# Shaping a minibinder against a HicB antitoxin

The binder covered a mixed surface on a type II toxin-antitoxin system HicB family antitoxin from Bacteroidales: a patch of strands, an adjoining loop and an acidic helix. All structures and binding effects described here were computed, and none was measured.

Target sequence: MKTNKTNLLEYKGYYGSVEFDLDSKKLYGQLLGIKGAYIYEGNTLEELENDFKQFVDDYLYDCAHDGVKPQKPNLGSLNVRLKPKTYLMAVREAKREGISLNRYINKAVDSLIGD

Starting binder, 64 residues: MSLREYVKAFQRMDIEEAVREAVRRGGEVEDPRVKEFFAKLASGKGELEQLRVIRAALKEVRAQ

The two are predicted to dock like this:
Amino acid sequence: MKTNKTNLLEYKGYYGSVEFDLDSKKLYGQLLGIKGAYIYEGNTLEELENDFKQFVDDYLYDCAHDGVKPQKPNLGSLNVRLKPKTYLMAVREAKREGISLNRYINKAVDSLIGD
Amino acid sequence: MSLREYVKAFQRMDIEEAVREAVRRGGEVEDPRVKEFFAKLASGKGELEQLRVIRAALKEVRAQ
Repeated sequence: MKTNKTNLLEYKGYYGSVEFDLDSKKLYGQLLGIKGAYIYEGNTLEELENDFKQFVDDYLYDCAHDGVKPQKPNLGSLNVRLKPKTYLMAVREAKREGISLNRYINKAVDSLIGD
Repeated sequence: MSLREYVKAFQRMDIEEAVREAVRRGGEVEDPRVKEFFAKLASGKGELEQLRVIRAALKEVRAQ
């Protein structure tokens, strides 16, 4: 089963959201971290999962057929500008802990999320 | 460009970009099926409806 506690679908390295549309009373979702208009739908969670997997398979087939390299999901990478004092303190604290600034920032965000 | 080629190209755009291109190119195409696709996309009342236009068009061209 590809559905997990994070309410994300996963298949062949692609991730998708799970949303509900009150107007049509259907579940839907979009591929995450990928440029494009990539939507899938279903009346039940099982139908949604099947449509998602079929969509990913179709996407990969279309890429291969059209000679286009499939996109890799761009999740968790973003440009952020920290306040100067915050940046300097974070660098200092990361160094003191013996970890990269990247790992230090992840720890801080995880703590805020309540992980 | 054929309808199939337009639909696949537009699918690869972000939905906002696809809508802008449909509006911009609406007067430049002669193929009635492509005109209909652009008109439906440009007239969508929200992002979800616009995404569904592309999904429906893609399913149509794949069934052929």

The binder's first helix reached the target's loop and acidic helix, while its fourth ran from the strands to that same helix. Each variant was built on the current lead, initially the starting design. Swaps always refer to binder residues.

## The acidic helix and its surroundings

The first variant combined E17V and R62Y. Binder E17 had formed a salt bridge with target K35, and binder R62 with target D58 and D62. Set against the current lead, it was a weaker predicted binder. V17 made no lasting contact, and Y62 merely rested on the aspartates, so lost charge pairing was a likely cause.

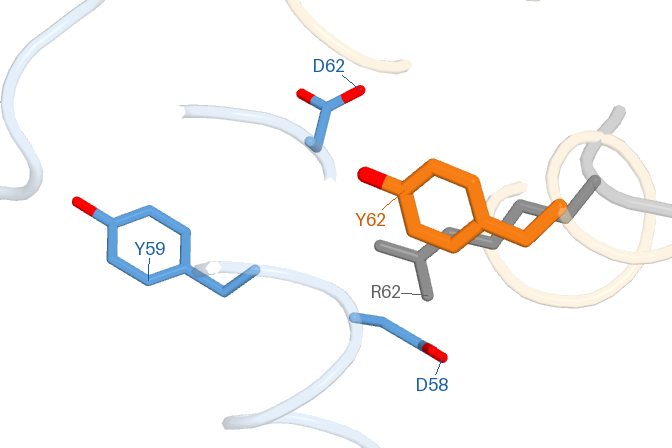
R62Y beside target D58, Y59 and D62, with the old side chain gray, the new one orange and target residues blue. Here and below, any dashes link polar atoms that lie close in one sampled model; a bond that most other predictions lack is treated as absent in the text.

Next came Q11R, D14T, V34A and R62E. Q11 had touched target A37 and Y38, D14 had lain against target K35, V34 had no steady contact, and R62 had bridged the aspartates. The variant lost on predicted affinity. R11 reached target F55 and D62, and T14 stayed on K35, but E62 brought negative charge close to target D58 and D62, plausibly repelling them.

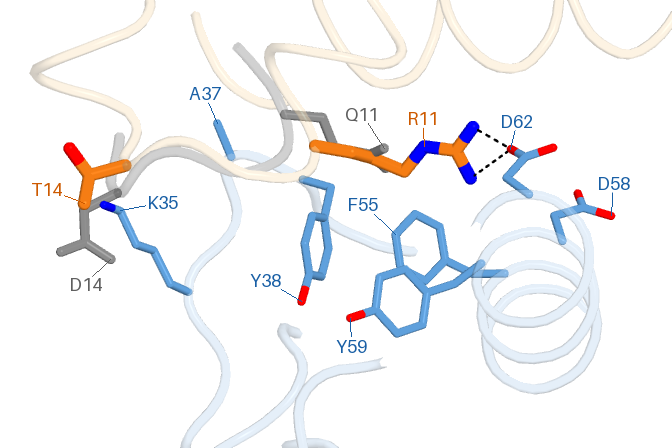
Q11R and D14T with target K35, A37, Y38, F55 and D62.

K8R and L48N replaced a lysine paired with target D62 and D66 and a leucine lying on target D21 and Y28. They were expected to leave the complex about as stable, and the lead stayed. R8 kept the D66 bridge, N48 touched target Y28 and I39, and binder R4 engaged target D62 and H65. Lost contacts, including binder R52's hydrogen bond to target S24, may have offset these gains.

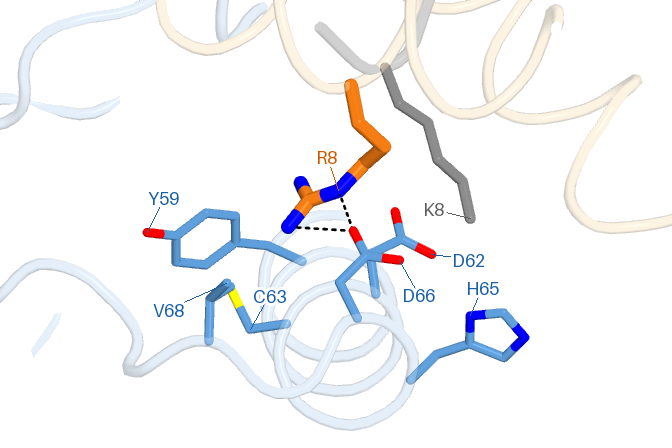
K8R near target D62, H65 and D66.

K8R returned with L48I, K59L and R62H. Binder K59 had only grazed target D51, while K8, L48 and R62 had their starting contacts. This variant was a stronger predicted binder and became the current lead, carrying all four swaps forward. R8 bridged target D66, I48 covered target D21 and Y28, L59 made no steady contact, and H62 hydrogen-bonded to target D62. Binder R4 again engaged target D62 and H65, but since that had also accompanied a tie, the other swaps probably contributed.

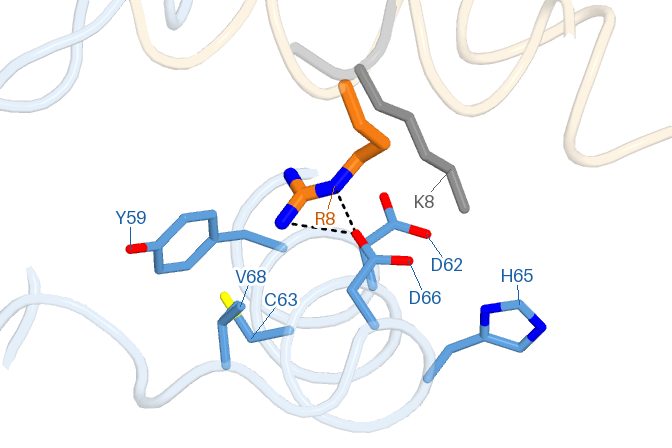
K8R among target Y59, D62 and D66.

## The loop and neighboring strands

L51M and I54H changed a leucine resting on target Q30, A37 and I39 and an isoleucine just brushing A37. The pair won on predicted affinity, and both swaps entered the current lead. M51 kept target Q30 and I39 and reached Y38, which also met binder H54 and the backbone of binder F10. Enclosing this tyrosine, whose ring suits packing and whose hydroxyl can hydrogen-bond, plausibly helped, though neither swap was tested alone.

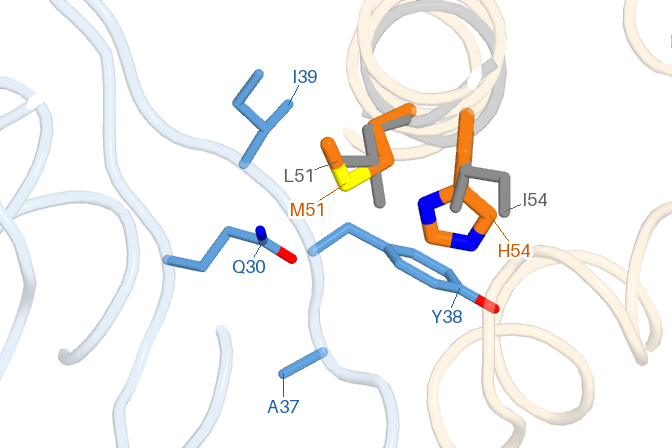
L51M and I54H with target Q30, A37, Y38 and I39.

E17R and I48T altered a salt-bridge partner of target K35 and the residue covering target D21 and Y28. They were expected to weaken the complex greatly. No reliable binding arrangement emerged, so new contacts were unknown. Arginine facing a lysine was one possible cause.

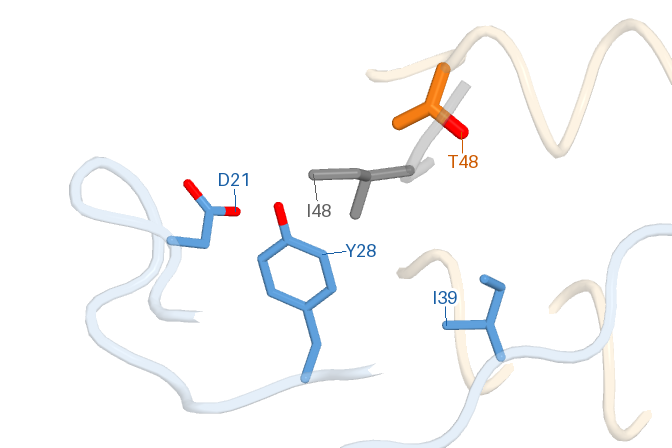
I48T with target D21, Y28 and I39.

D14E and I48L followed. In the lead, D14 bridged target K35, and I48 sat on target D21 and Y28. This variant was a far weaker predicted binder, again with no dependable placement. Both swaps were chemically mild, and no contacts were available to explain the drop.

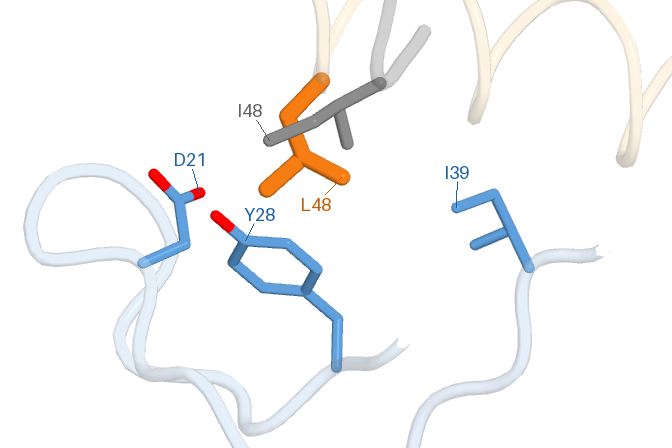
I48L beside target D21, Y28 and I39.

Q11L and I15V changed a glutamine hydrogen-bonded to target A37 and an isoleucine against target Y38. The variant lost heavily on predicted affinity. V15 still touched Y38, and L11 added packing on target F55 and Y59, but leucine could not supply glutamine's side-chain hydrogen bond. Binder R4 also lost target D62 and H65, so the extra nonpolar contact apparently failed to repay the polar losses.

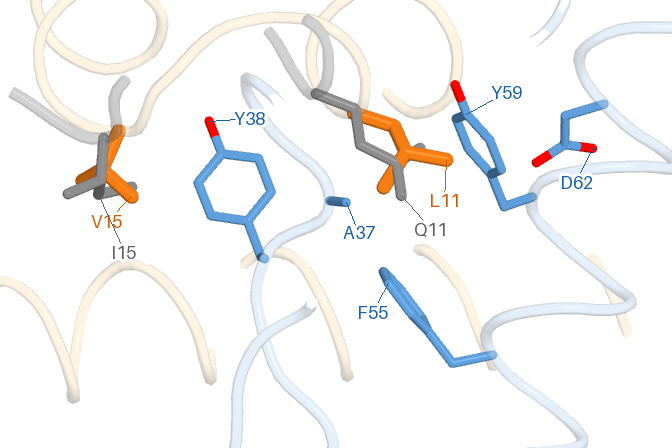
Q11L and I15V with target A37, Y38, F55 and Y59.

## The rims of the site

G46E and L59K involved positions with no steady target contact. They were expected to weaken the complex. K59 only skimmed target D51, while E46 came close to target D23, suggesting repulsion between like charges. Losing glycine's flexibility in a binder loop may also have mattered.

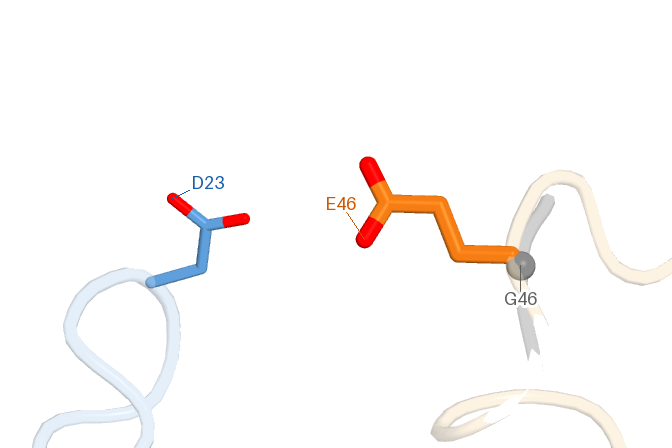
G46E near target D23.

R8K, E17Q, I48L and L58E came together. R8 had bridged target D66, E17 had bridged target K35, I48 had covered target D21 and Y28, and L58 had lightly touched target F55 and D62. The result was a much weaker predicted binder. K8 and L48 kept the main contacts, but Q17 lost K35 and E58 crowded target D62 with like charge, both plausible penalties.

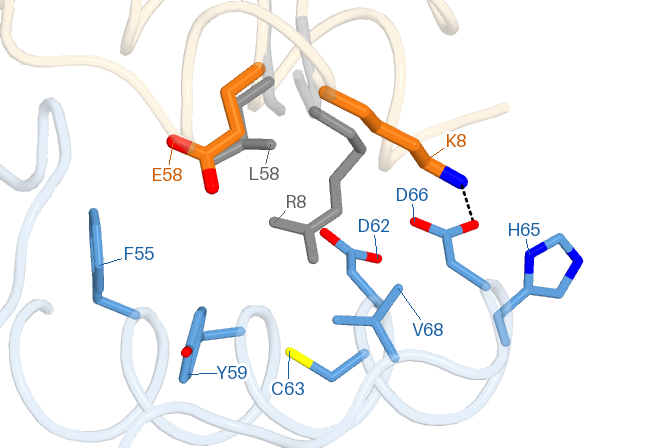
R8K and L58E with target F55, D62 and D66.

I15Q and L58H replaced the isoleucine on target Y38 and the leucine skirting target F55 and D62. This pair lost by a wide margin on predicted affinity. H58 packed on target F55 and hydrogen-bonded to target D58, but Q15 left Y38, as did binder F10, and binder R4 left target H65. Uncovering the tyrosine may have outweighed the additions.

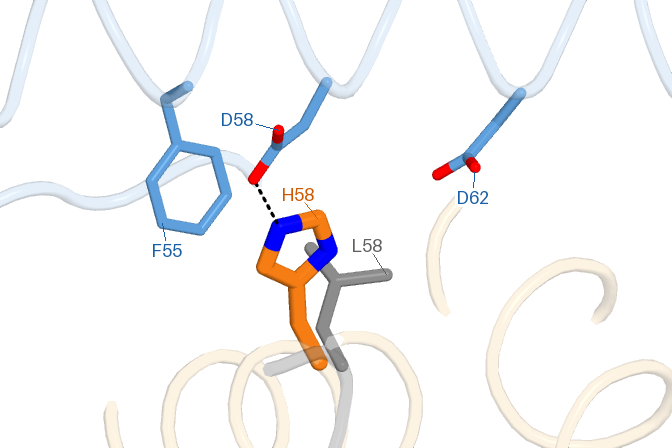
L58H with target F55, D58 and D62.

## The charged anchors

R4P accompanied I48L. R4 had bridged target D62 and D66 and hydrogen-bonded to H65, and I48 had lain on target D21 and Y28. The swaps were expected to weaken the complex. L48 kept those neighbors, whereas P4 held nothing steadily. Binder R12 picked up target D66, perhaps partly compensating for the missing arginine.

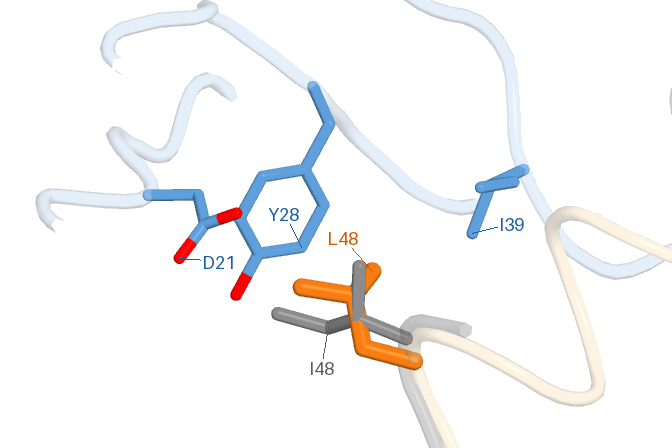
I48L against target D21, Y28 and I39.

R4Q and R52Q changed that same arginine and another, which had bridged target D21 and E41 and hydrogen-bonded to S24. The variant was a far weaker predicted binder. Q4 had no lasting partner, and Q52 kept only a hydrogen bond to target E41. Neutral amides probably could not replace positive charges at these acidic patches.

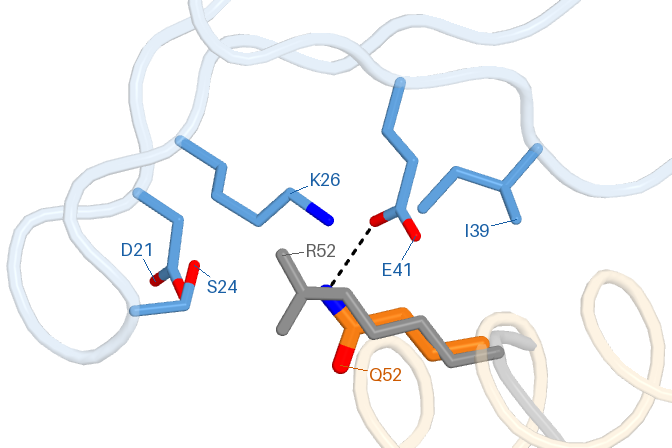
R52Q with target D21, S24 and E41.

Another variant carried R4E, F10M, I48Y and R55Y. Besides the R4 and I48 contacts, the lead had F10's backbone bonded to target Y38, and R55 engaging target I39, D51 and F55. It lost badly on predicted affinity, and no trustworthy complex emerged. Removing arginines and adding a glutamate near an acidic helix were likely liabilities, though blame could not be divided.

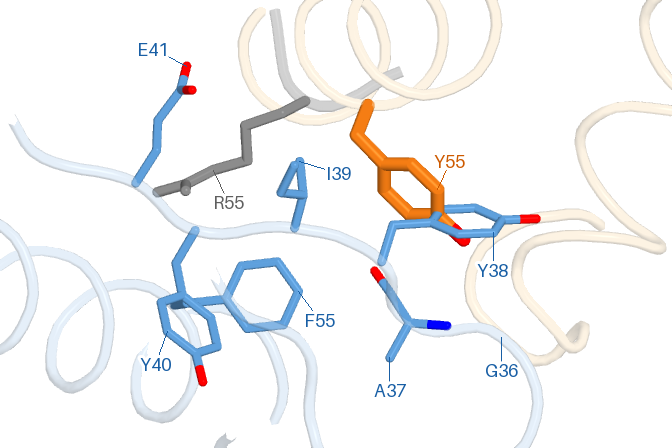
R55Y, laid onto the earlier design's pose, with target I39, E41 and F55.

R12H and H62Q changed an arginine barely reaching target K35, G36 and D66 and a histidine packed on target D58 and bonded to D62. They were expected to weaken the complex sharply. H12 stayed peripheral and Q62 preserved the histidine's contacts, so the local contacts explained little. Elsewhere, binder F10 and Q11 lost hydrogen bonds to the target loop.

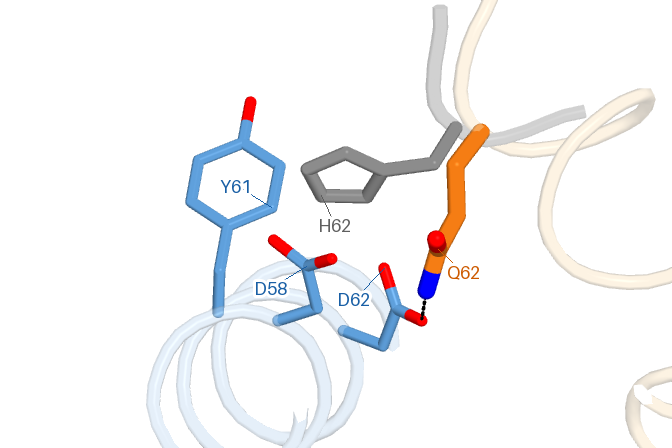
H62Q with target D58, Y61 and D62.

R8H and M51E replaced a salt-bridge partner of target D66 and the methionine on target Q30, Y38 and I39. This was a much weaker predicted binder, with no reliable placement. Histidine is usually uncharged, and glutamate is costly to bury against nonpolar groups, so either swap could have hurt.

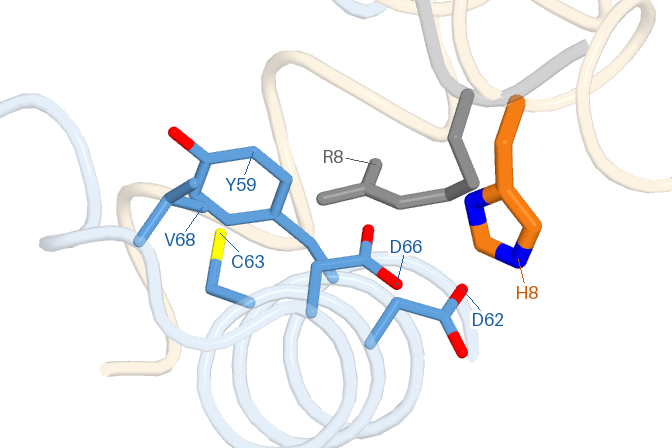
R8H, laid onto the earlier design's pose, near target D62 and D66.

D14E and H62R changed the aspartate bridging target K35 and the histidine on target D58 and D62. The variant lost heavily on predicted affinity. R62 regained its salt bridges, but E14 only lay against K35, and binder R4 lost target D62 and H65. The arginines may have competed for D62, although D14E could equally have been responsible.

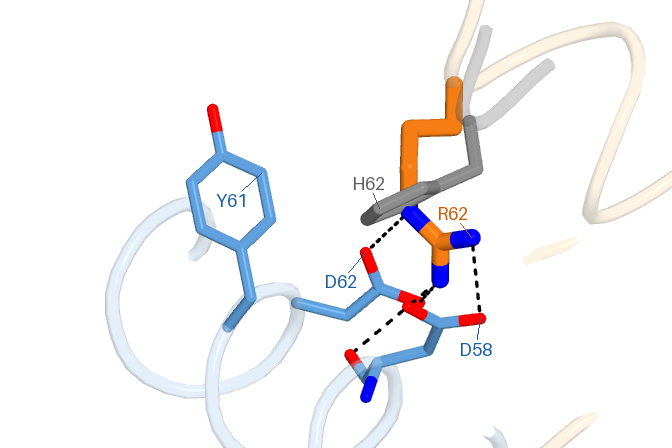
H62R with target D58, Y61 and D62.

## What the target wanted

The best design carried K8R, L48I, L51M, I54H, K59L and R62H, and was predicted to bind far better than the start, with a confidently modelled interface.

Final binder: MSLREYVRAFQRMDIEEAVREAVRRGGEVEDPRVKEFFAKLASGKGEIEQMRVHRAALLEVHAQ

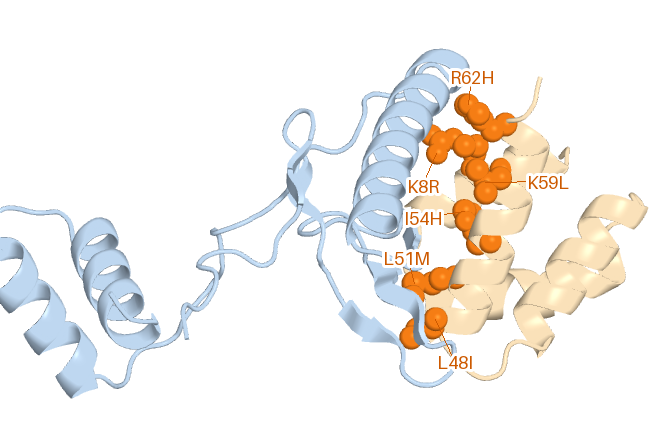
The whole final complex, with the target pale blue, the binder pale orange and side chains differing from the start as orange spheres.

Because swaps always came in groups, preferences at single positions remained inferences. The predictions favored arginines at binder positions 4 and 8 for the target's acidic helix, at 52 for target D21 and E41, and at 55 for target D51. Histidine suited binder position 62, where arginine's extra salt bridges did not guarantee a gain.

At the target loop, they favored nonpolar I15 and M51 together with H54 around target Y38, a hydrogen-bonding Q11 at target A37, and acidic D14 and E17 facing target K35. Isoleucine at binder position 48 covered target Y28 in both improved designs.

The predictions disfavored acidic side chains at binder positions 46, 58 and 62, near the target's aspartates, as well as stripping the anchoring arginines or placing glutamine at 15 or glutamate at 51. Even conservative swaps such as D14E and I48L appeared only in variants predicted to bind more weakly.